An RNase H domain protein from Halobacteria posed a problem of mixed chemistry. Its surface set acidic and basic side chains beside exposed aromatic rings, so a partner had to cover nonpolar patches while accommodating charges of both signs.

Target sequence: MQLSRSDPEYQHIASFDIETTHYDPTEGEIVSIGIAVHDRATAVERAETHILHRTVDRDEPALVQAAYDILDESSAEFLVTFNGRDFDFGFCDDRLAHHGVQTSRPTLDTPTTHLDLLHDDRKAKADQRNEKWPSLEEALRAYGYETEPTLWDGAELTNTRFGAELGPAYLNALGRDPERAADLRAVIDEYLRDDIDKNLLLYYYDIGHLTPAV

Starting minibinder, 93 residues: MSEEEIVRIVRERGGLSEEEFSKYRIAFAVRSIHAPPVLFLLMKHRETGKYYLLKVNVATNTSGLIEEDPWDVYKFARSYGRVEEARRIRKEN

Here is the predicted structure of the unmutated complex.
Amino acid sequence: MQLSRSDPEYQHIASFDIETTHYDPTEGEIVSIGIAVHDRATAVERAETHILHRTVDRDEPALVQAAYDILDESSAEFLVTFNGRDFDFGFCDDRLAHHGVQTSRPTLDTPTTHLDLLHDDRKAKADQRNEKWPSLEEALRAYGYETEPTLWDGAELTNTRFGAELGPAYLNALGRDPERAADLRAVIDEYLRDDIDKNLLLYYYDIGHLTPAV
Amino acid sequence: MSEEEIVRIVRERGGLSEEEFSKYRIAFAVRSIHAPPVLFLLMKHRETGKYYLLKVNVATNTSGLIEEDPWDVYKFARSYGRVEEARRIRKEN
């Protein structure tokens, strides 16, 4: 679904996304967090990228705090996510509560500085049309942007395969098999980098900064 | 608007016959927080166990039936504060 958004003319845009082992925070945990900070005058692939992982020395609270610190210390003036208002930040909150930890959300997580590309207003327009809420890839394909899947173990890596296979394998390898952990981390890097770049692309299509291919 | 009233309107305007509705168990009904003229009925097919979201736009008098996977259904229930229904969806899938 294409949208037409007014361009607020922010120069530096941040993107944020998490990867988990399950959609329910009582059943799953955070594996990795991706952040991009992008100067809109440059190509999206030149964004300053931060992919943070669970490690032997970095548990869930430490991971979340490190990611929030990067956002707060960055040059970003505006934050874009896809469903981050309704999933990512709530998931992080619930995992922090599971550990008995409280931390402040990023400074940019406000109604005026955080645009959730699904929440505002793709959900409303999909509902008005009696349609399914679109995926990030479906929204990009509406602009003619071709998406390619990350491949892992001979097949497409999906949210389901990440949660059921890749995430648990990575967490199990931590502290036990450093070479395997590094190999799996590289796949996570590719997968998460793709999502945080797509958030920026979708935003720039929505505001008319990028010209649709169709 | 009560949940019972939402169910009544959706059954009347949702584009399914009563025979078709009998194939589903109603999970819950809510008004869209994103587009208030739109009403939702989340249903589970009695034989296949698949979830369906029936949307009815009362402002335009249109409707749509959408099959939902467990990830989307769970997130939908949570976004409407339906924690017990979300837990039930998780346990059933």

All structures and changes in binding came from computational assessment of predicted interfaces, not from measurement.

At the start, the binder's strands lay against the target from Asp127 to Lys132, while its third helix reached target Tyr23, Phe87 and Trp133. Each trial mutated the current lead, the best binder design so far, initially the starting one.

## Trial 1: positions 55, 67, 76

Lys55 to Glu, Glu67 to Arg and Phe76 to Trp were predicted to be very harmful. In the third strand, Lys55 had formed a salt bridge with target Asp127 and a hydrogen bond to the target's Glu131 backbone, while Phe76 had rested on target Trp133. No reliable pose emerged, so repulsion between Glu55 and Asp127 was only an inference.

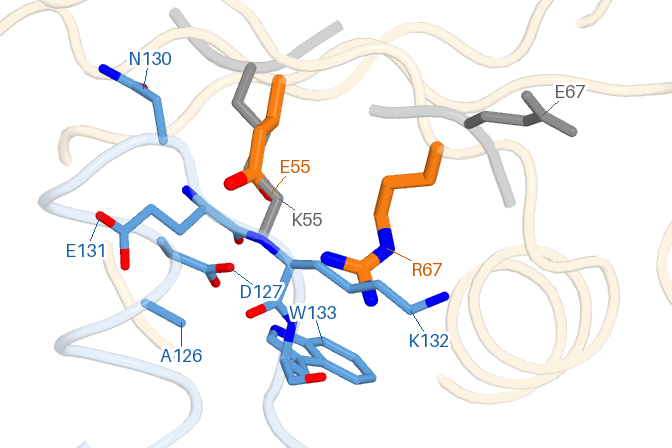
Lys55 to Glu and Glu67 to Arg overlaid on the earlier pose, with old side chains gray, new ones orange and target residues, including Asp127 and Lys132, blue. Throughout, dashed lines are the polar contacts of just the one model drawn; a bond that most other predictions lack is treated as absent in the text.

## Trial 2: positions 55, 72, 90

Lys55 to Glu, Asp72 to Phe and Arg90 to Trp were expected to reduce affinity sharply. All three removed salt bridges, respectively to target Asp127, Lys132, and the pair Asp24 and Glu27. The complex could not be modelled confidently, but the recurring charge reversal at 55 was a plausible cause.

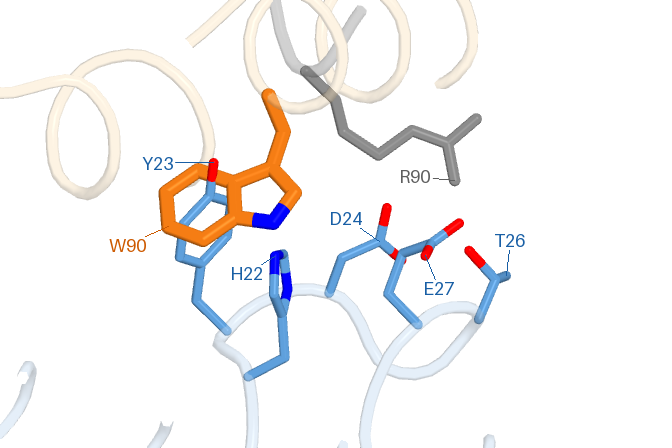
Arg90 to Trp overlaid on the earlier pose, near target Asp24 and Glu27.

## Trial 3: positions 34, 63, 64

With His34 to Asp, Ser63 to Ala and Gly64 to Ser, the design was predicted to bind far worse. The loop residue His34 had lain against target His119, Lys123 and Ala124, a patch that the short, charged aspartate only grazed. Ser64 gained a hydrogen bond to target Asn130, but binder Asn57 lost one there, and links to target Asp127 and Lys132 also broke, suggesting wider disruption.

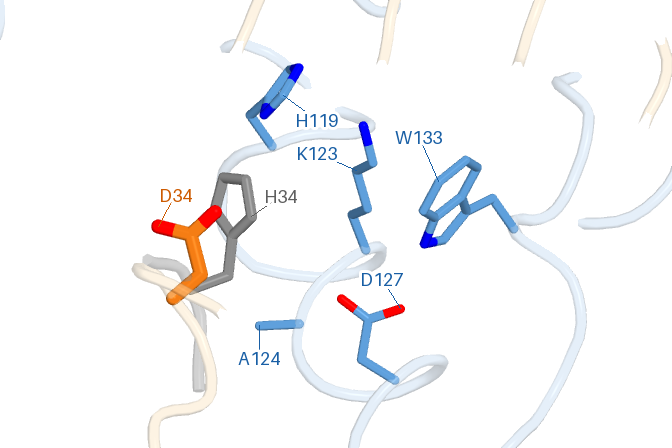
His34 to Asp beside target His119, Lys123 and Ala124.

## Trial 4: positions 71, 74, 90

Trp71 to Tyr, Tyr74 to His and Arg90 to Lys were predicted to boost binding, and this variant became the current lead. Tyr71 stayed on target Tyr23 and exchanged target His22 for Thr160. The hydrogen bond from position 74 moved from target Asp24 to the Tyr23 backbone. Lys90 kept the salt bridge to target Glu27, while binder Arg87 took over Asp24. No single mutation could be credited.

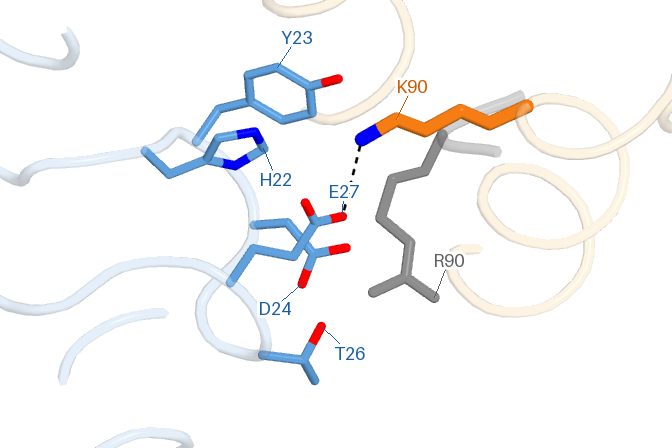
Arg90 to Lys beside target Asp24 and Glu27.

## Trial 5: positions 55, 64, 79

Lys55 to Gln, Gly64 to Tyr and Ser79 to Gly were predicted to diminish binding greatly. Neutral glutamine could not replace the salt bridge to target Asp127, nor glycine the serine's hydrogen bonds to target Asp86 and Lys123. Tyrosine may also have crowded target Asn130, although no dependable structure was available to show it.

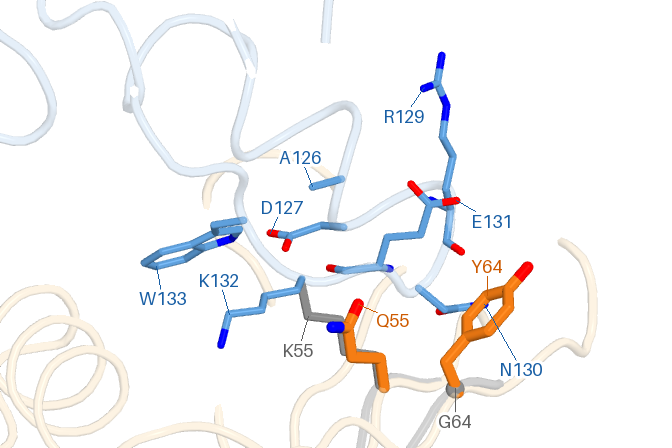
Lys55 to Gln and Gly64 to Tyr overlaid on the earlier pose, near target Asp127 and Asn130.

## Trial 6: positions 71, 79, 87

A variant combining Tyr71 to Gly, Ser79 to Arg and Arg87 to Ile was predicted to bind much worse. Its placement was uncertain, but Tyr71 had touched target Tyr23 and Thr160, and Arg87 had paired with target Asp24. Arginine at 79 may have repelled target Lys123, and glycine may have loosened the third helix.

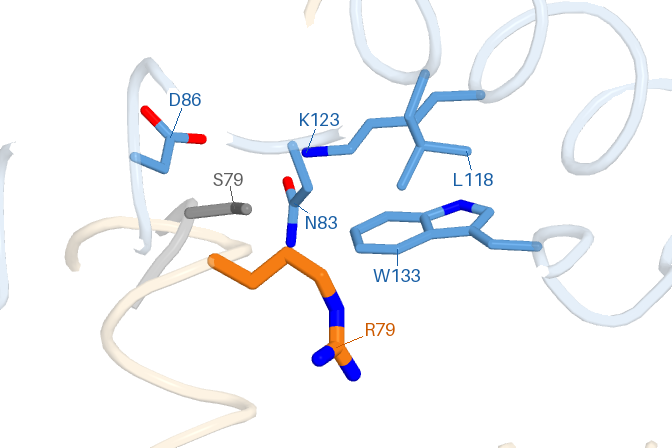
Ser79 to Arg overlaid on the earlier pose, near target Asp86 and Lys123.

## Trial 7: positions 64, 69, 78

Gly64 to Ser, Asp69 to Ser and Arg78 to Leu were expected to reduce affinity severely. Asp69 had made no lasting contact, whereas Arg78 had leaned on target Phe87 and paired with target Asp94. Without a trustworthy pose, suspicion fell both on that lost salt bridge and on the side chain again added at 64.

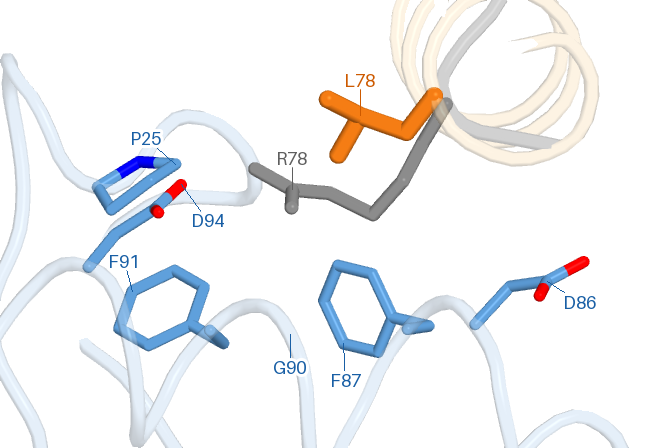
Arg78 to Leu overlaid on the earlier pose, near target Phe87 and Asp94.

## Trial 8: positions 34, 74, 79, 88

His34 to Tyr, His74 to Phe, Ser79 to Asp and Arg88 to Lys were predicted to be harmless but no improvement, and were not kept. Tyr34 additionally reached target Trp133, and Phe74 traded a hydrogen bond for contact with target Pro25. Asp79 paired with target Lys123 but sat near the like charge of target Asp86, while position 88 stayed out of contact. Gains and costs may have cancelled.

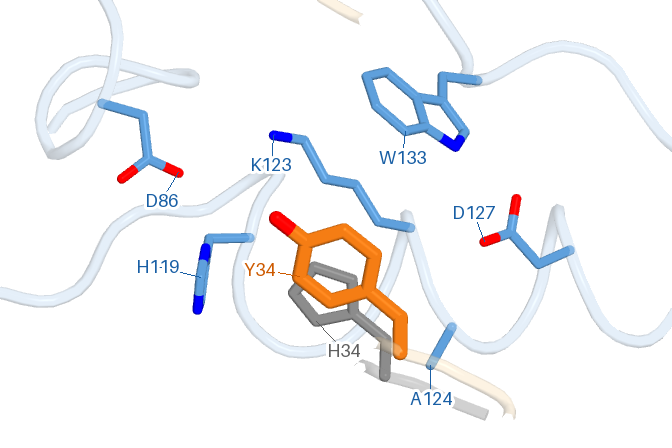
His34 to Tyr beside target His119, Lys123 and Trp133.

## Trial 9: positions 56, 68, 74

Together, Val56 to Ile, Glu68 to Leu and His74 to Asp were predicted to be strongly harmful. Val56 had only brushed the target, but Glu68 had formed a salt bridge with target Lys132. Aspartate replaced a ring lying against target Tyr23 and Asp24 and plausibly repelled the latter, though the binder could not be placed reliably.

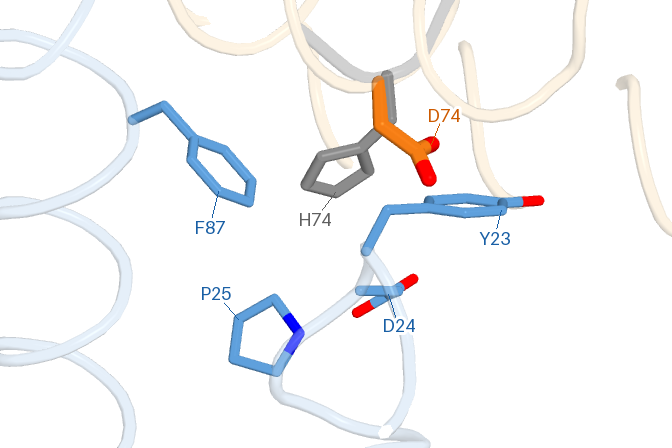
His74 to Asp overlaid on the earlier pose, near target Tyr23 and Asp24.

## Trial 10: positions 70, 76, 80

With Pro70 to Leu, Phe76 to Met and Tyr80 to Trp, the design was predicted to bind worse. Pro70 had rested on target Tyr23 and Phe76 on target Trp133, but none of the replacements held a steady contact. Binder His74, Lys75 and Ser79 also lost contacts while others formed, suggesting that the third helix had settled differently.

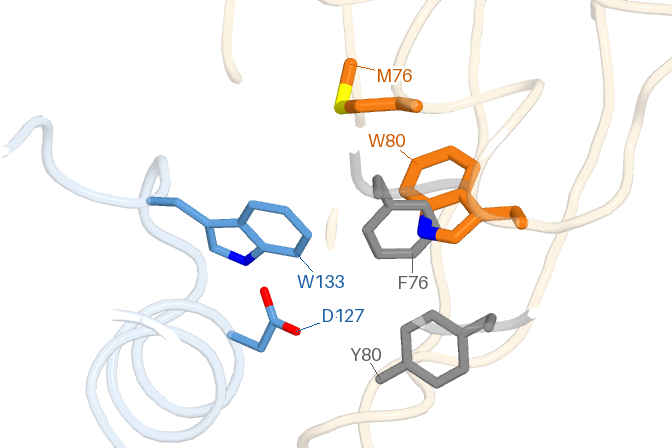
Phe76 to Met and Tyr80 to Trp, with target Asp127 and Trp133.

## Trial 11: positions 34, 63, 71, 90

His34 to Phe, Ser63 to Ala, Tyr71 to Trp and Lys90 to Leu were expected to enhance affinity, and all entered the current lead. Phe34 kept the histidine's contacts and added target Trp133. Trp71 spread across target His22, Tyr23, Asn159 and Thr160, and Leu90 gave up target Glu27 to lie against Tyr23. Ala63 remained marginal. Broader nonpolar coverage was a likely explanation for the joint gain.

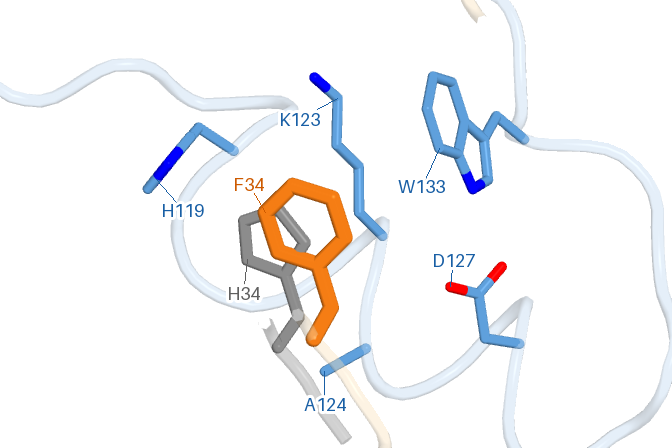
His34 to Phe beside target His119, Lys123, Ala124 and Trp133.

## Trial 12: positions 40, 72, 76

Phe40 to Tyr, Asp72 to Asn and Phe76 to Met were predicted to leave binding about the same, so the current lead stood. Tyr40 added a hydrogen bond to target Asp127 and contact with target Trp133, which Met76 also touched this time. These gains perhaps offset the salt bridges to target Lys132 lost from binder positions 68 and 72.

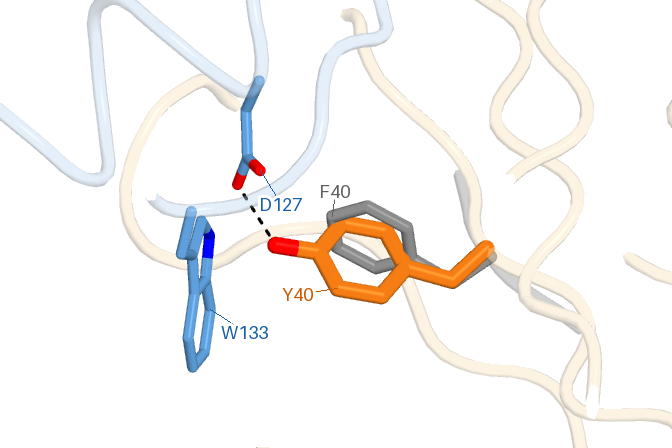
Phe40 to Tyr beside target Asp127 and Trp133.

## Trial 13: positions 40, 74, 79

Phe40 to Ala, His74 to Phe and Ser79 to Asp were predicted to be helpful, and were carried into the current lead. Ala40 lost touch with target Asp127, while Phe74 covered target Tyr23, Asp24 and now Pro25. Asp79 replaced serine's hydrogen bonds with a salt bridge to target Lys123 and contact with Trp133, despite nearby target Asp86. The mutations at 74 and 79 had appeared in the neutral trial 8, so the accompanying residues probably mattered.

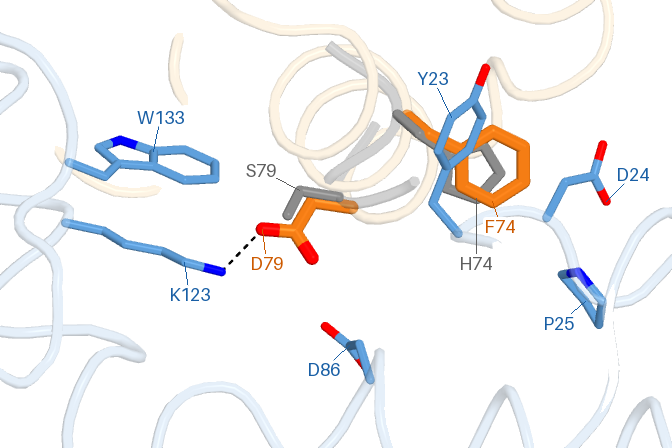
Ser79 to Asp and His74 to Phe, with target Tyr23, Pro25, Asp86 and Lys123.

## Trial 14: positions 72, 75, 79

Asp72 to Glu, Lys75 to Thr and Asp79 to Ser were predicted to be harmless, without displacing the current lead. Glu72 preserved the salt bridge to target Lys132, position 75 switched from target Phe87 to Trp133, and Ser79 restored hydrogen bonds to target Asp86 and Lys123. These contacts apparently sufficed, even though binder Arg78 lost its pairing with target Asp94.

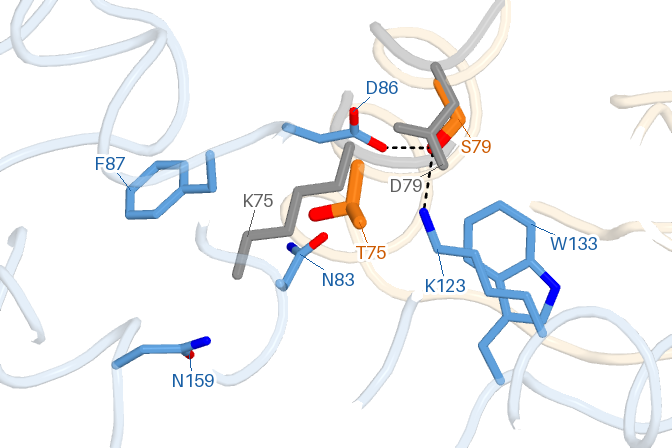
Asp79 to Ser and Lys75 to Thr, with target Asp86, Phe87, Lys123 and Trp133.

## Trial 15: positions 71, 90, 91

Trp71 to Ala, Leu90 to Met and Lys91 to Arg were expected to leave affinity essentially unchanged, and were not adopted. Ala71 kept target Tyr23 but lost His22 and Asn159, Met90 only skimmed Tyr23, and Arg91 lacked the lysine's salt bridge to target Glu27. The contacts did not explain why these losses cost so little.

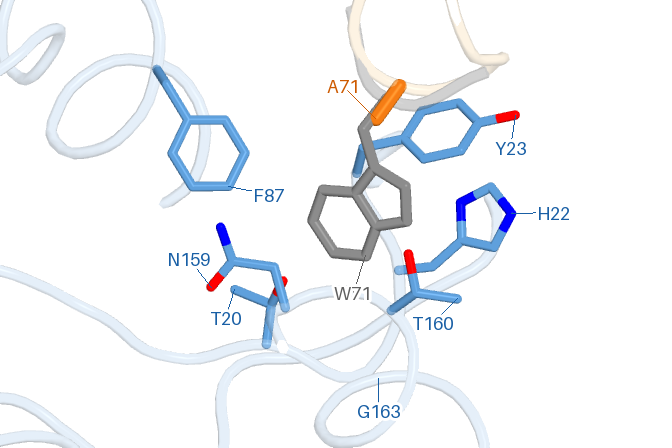
Trp71 to Ala beside target His22, Tyr23 and Asn159.

## The final design

The best design came from trial 13 and was predicted to bind far better than the start, with a confidently modelled interface. Its net mutations were His34 to Phe, Phe40 to Ala, Ser63 to Ala, Tyr74 to Phe, Ser79 to Asp and Arg90 to Leu.

Final sequence: MSEEEIVRIVRERGGLSEEEFSKYRIAFAVRSIFAPPVLALLMKHRETGKYYLLKVNVATNTAGLIEEDPWDVFKFARDYGRVEEARRILKEN

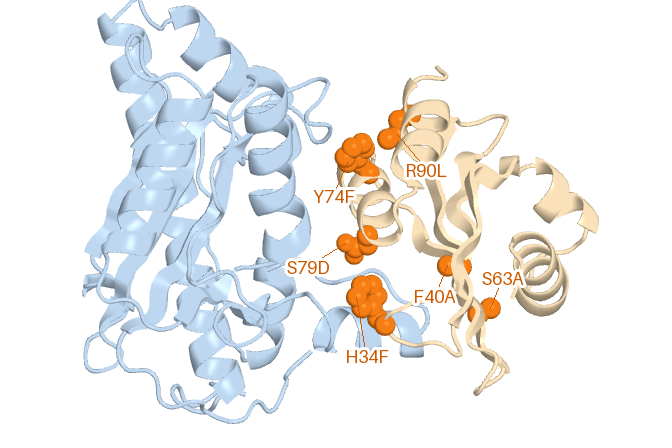
The final complex, with the target pale blue, the binder pale orange and side chains that differ from the start as orange spheres.

Because mutations always came in groups, the preferences of single positions remained inferences. The predictions favored aromatic rings at binder position 34, against target His119, Lys123, Ala124 and Trp133, and at 74, against target Tyr23 to Pro25. Binder Pro70, Trp71 and Leu90 also gathered around Tyr23, although 71 did not need a ring and 90 accepted varied side chains.

Among polar contacts, the predictions favored keeping Lys55 opposite target Asp127, Arg78 near target Asp94, and aspartate or serine at 79 beside target Lys123. Acids at 68 and 72 suited target Lys132, though their salt bridges were not indispensable. The choices to avoid, seen only in variants predicted to bind far worse, included an acid at 34 or 74, replacement of Lys55 or Arg78, serine or tyrosine in place of Gly64, and arginine or glycine at 79.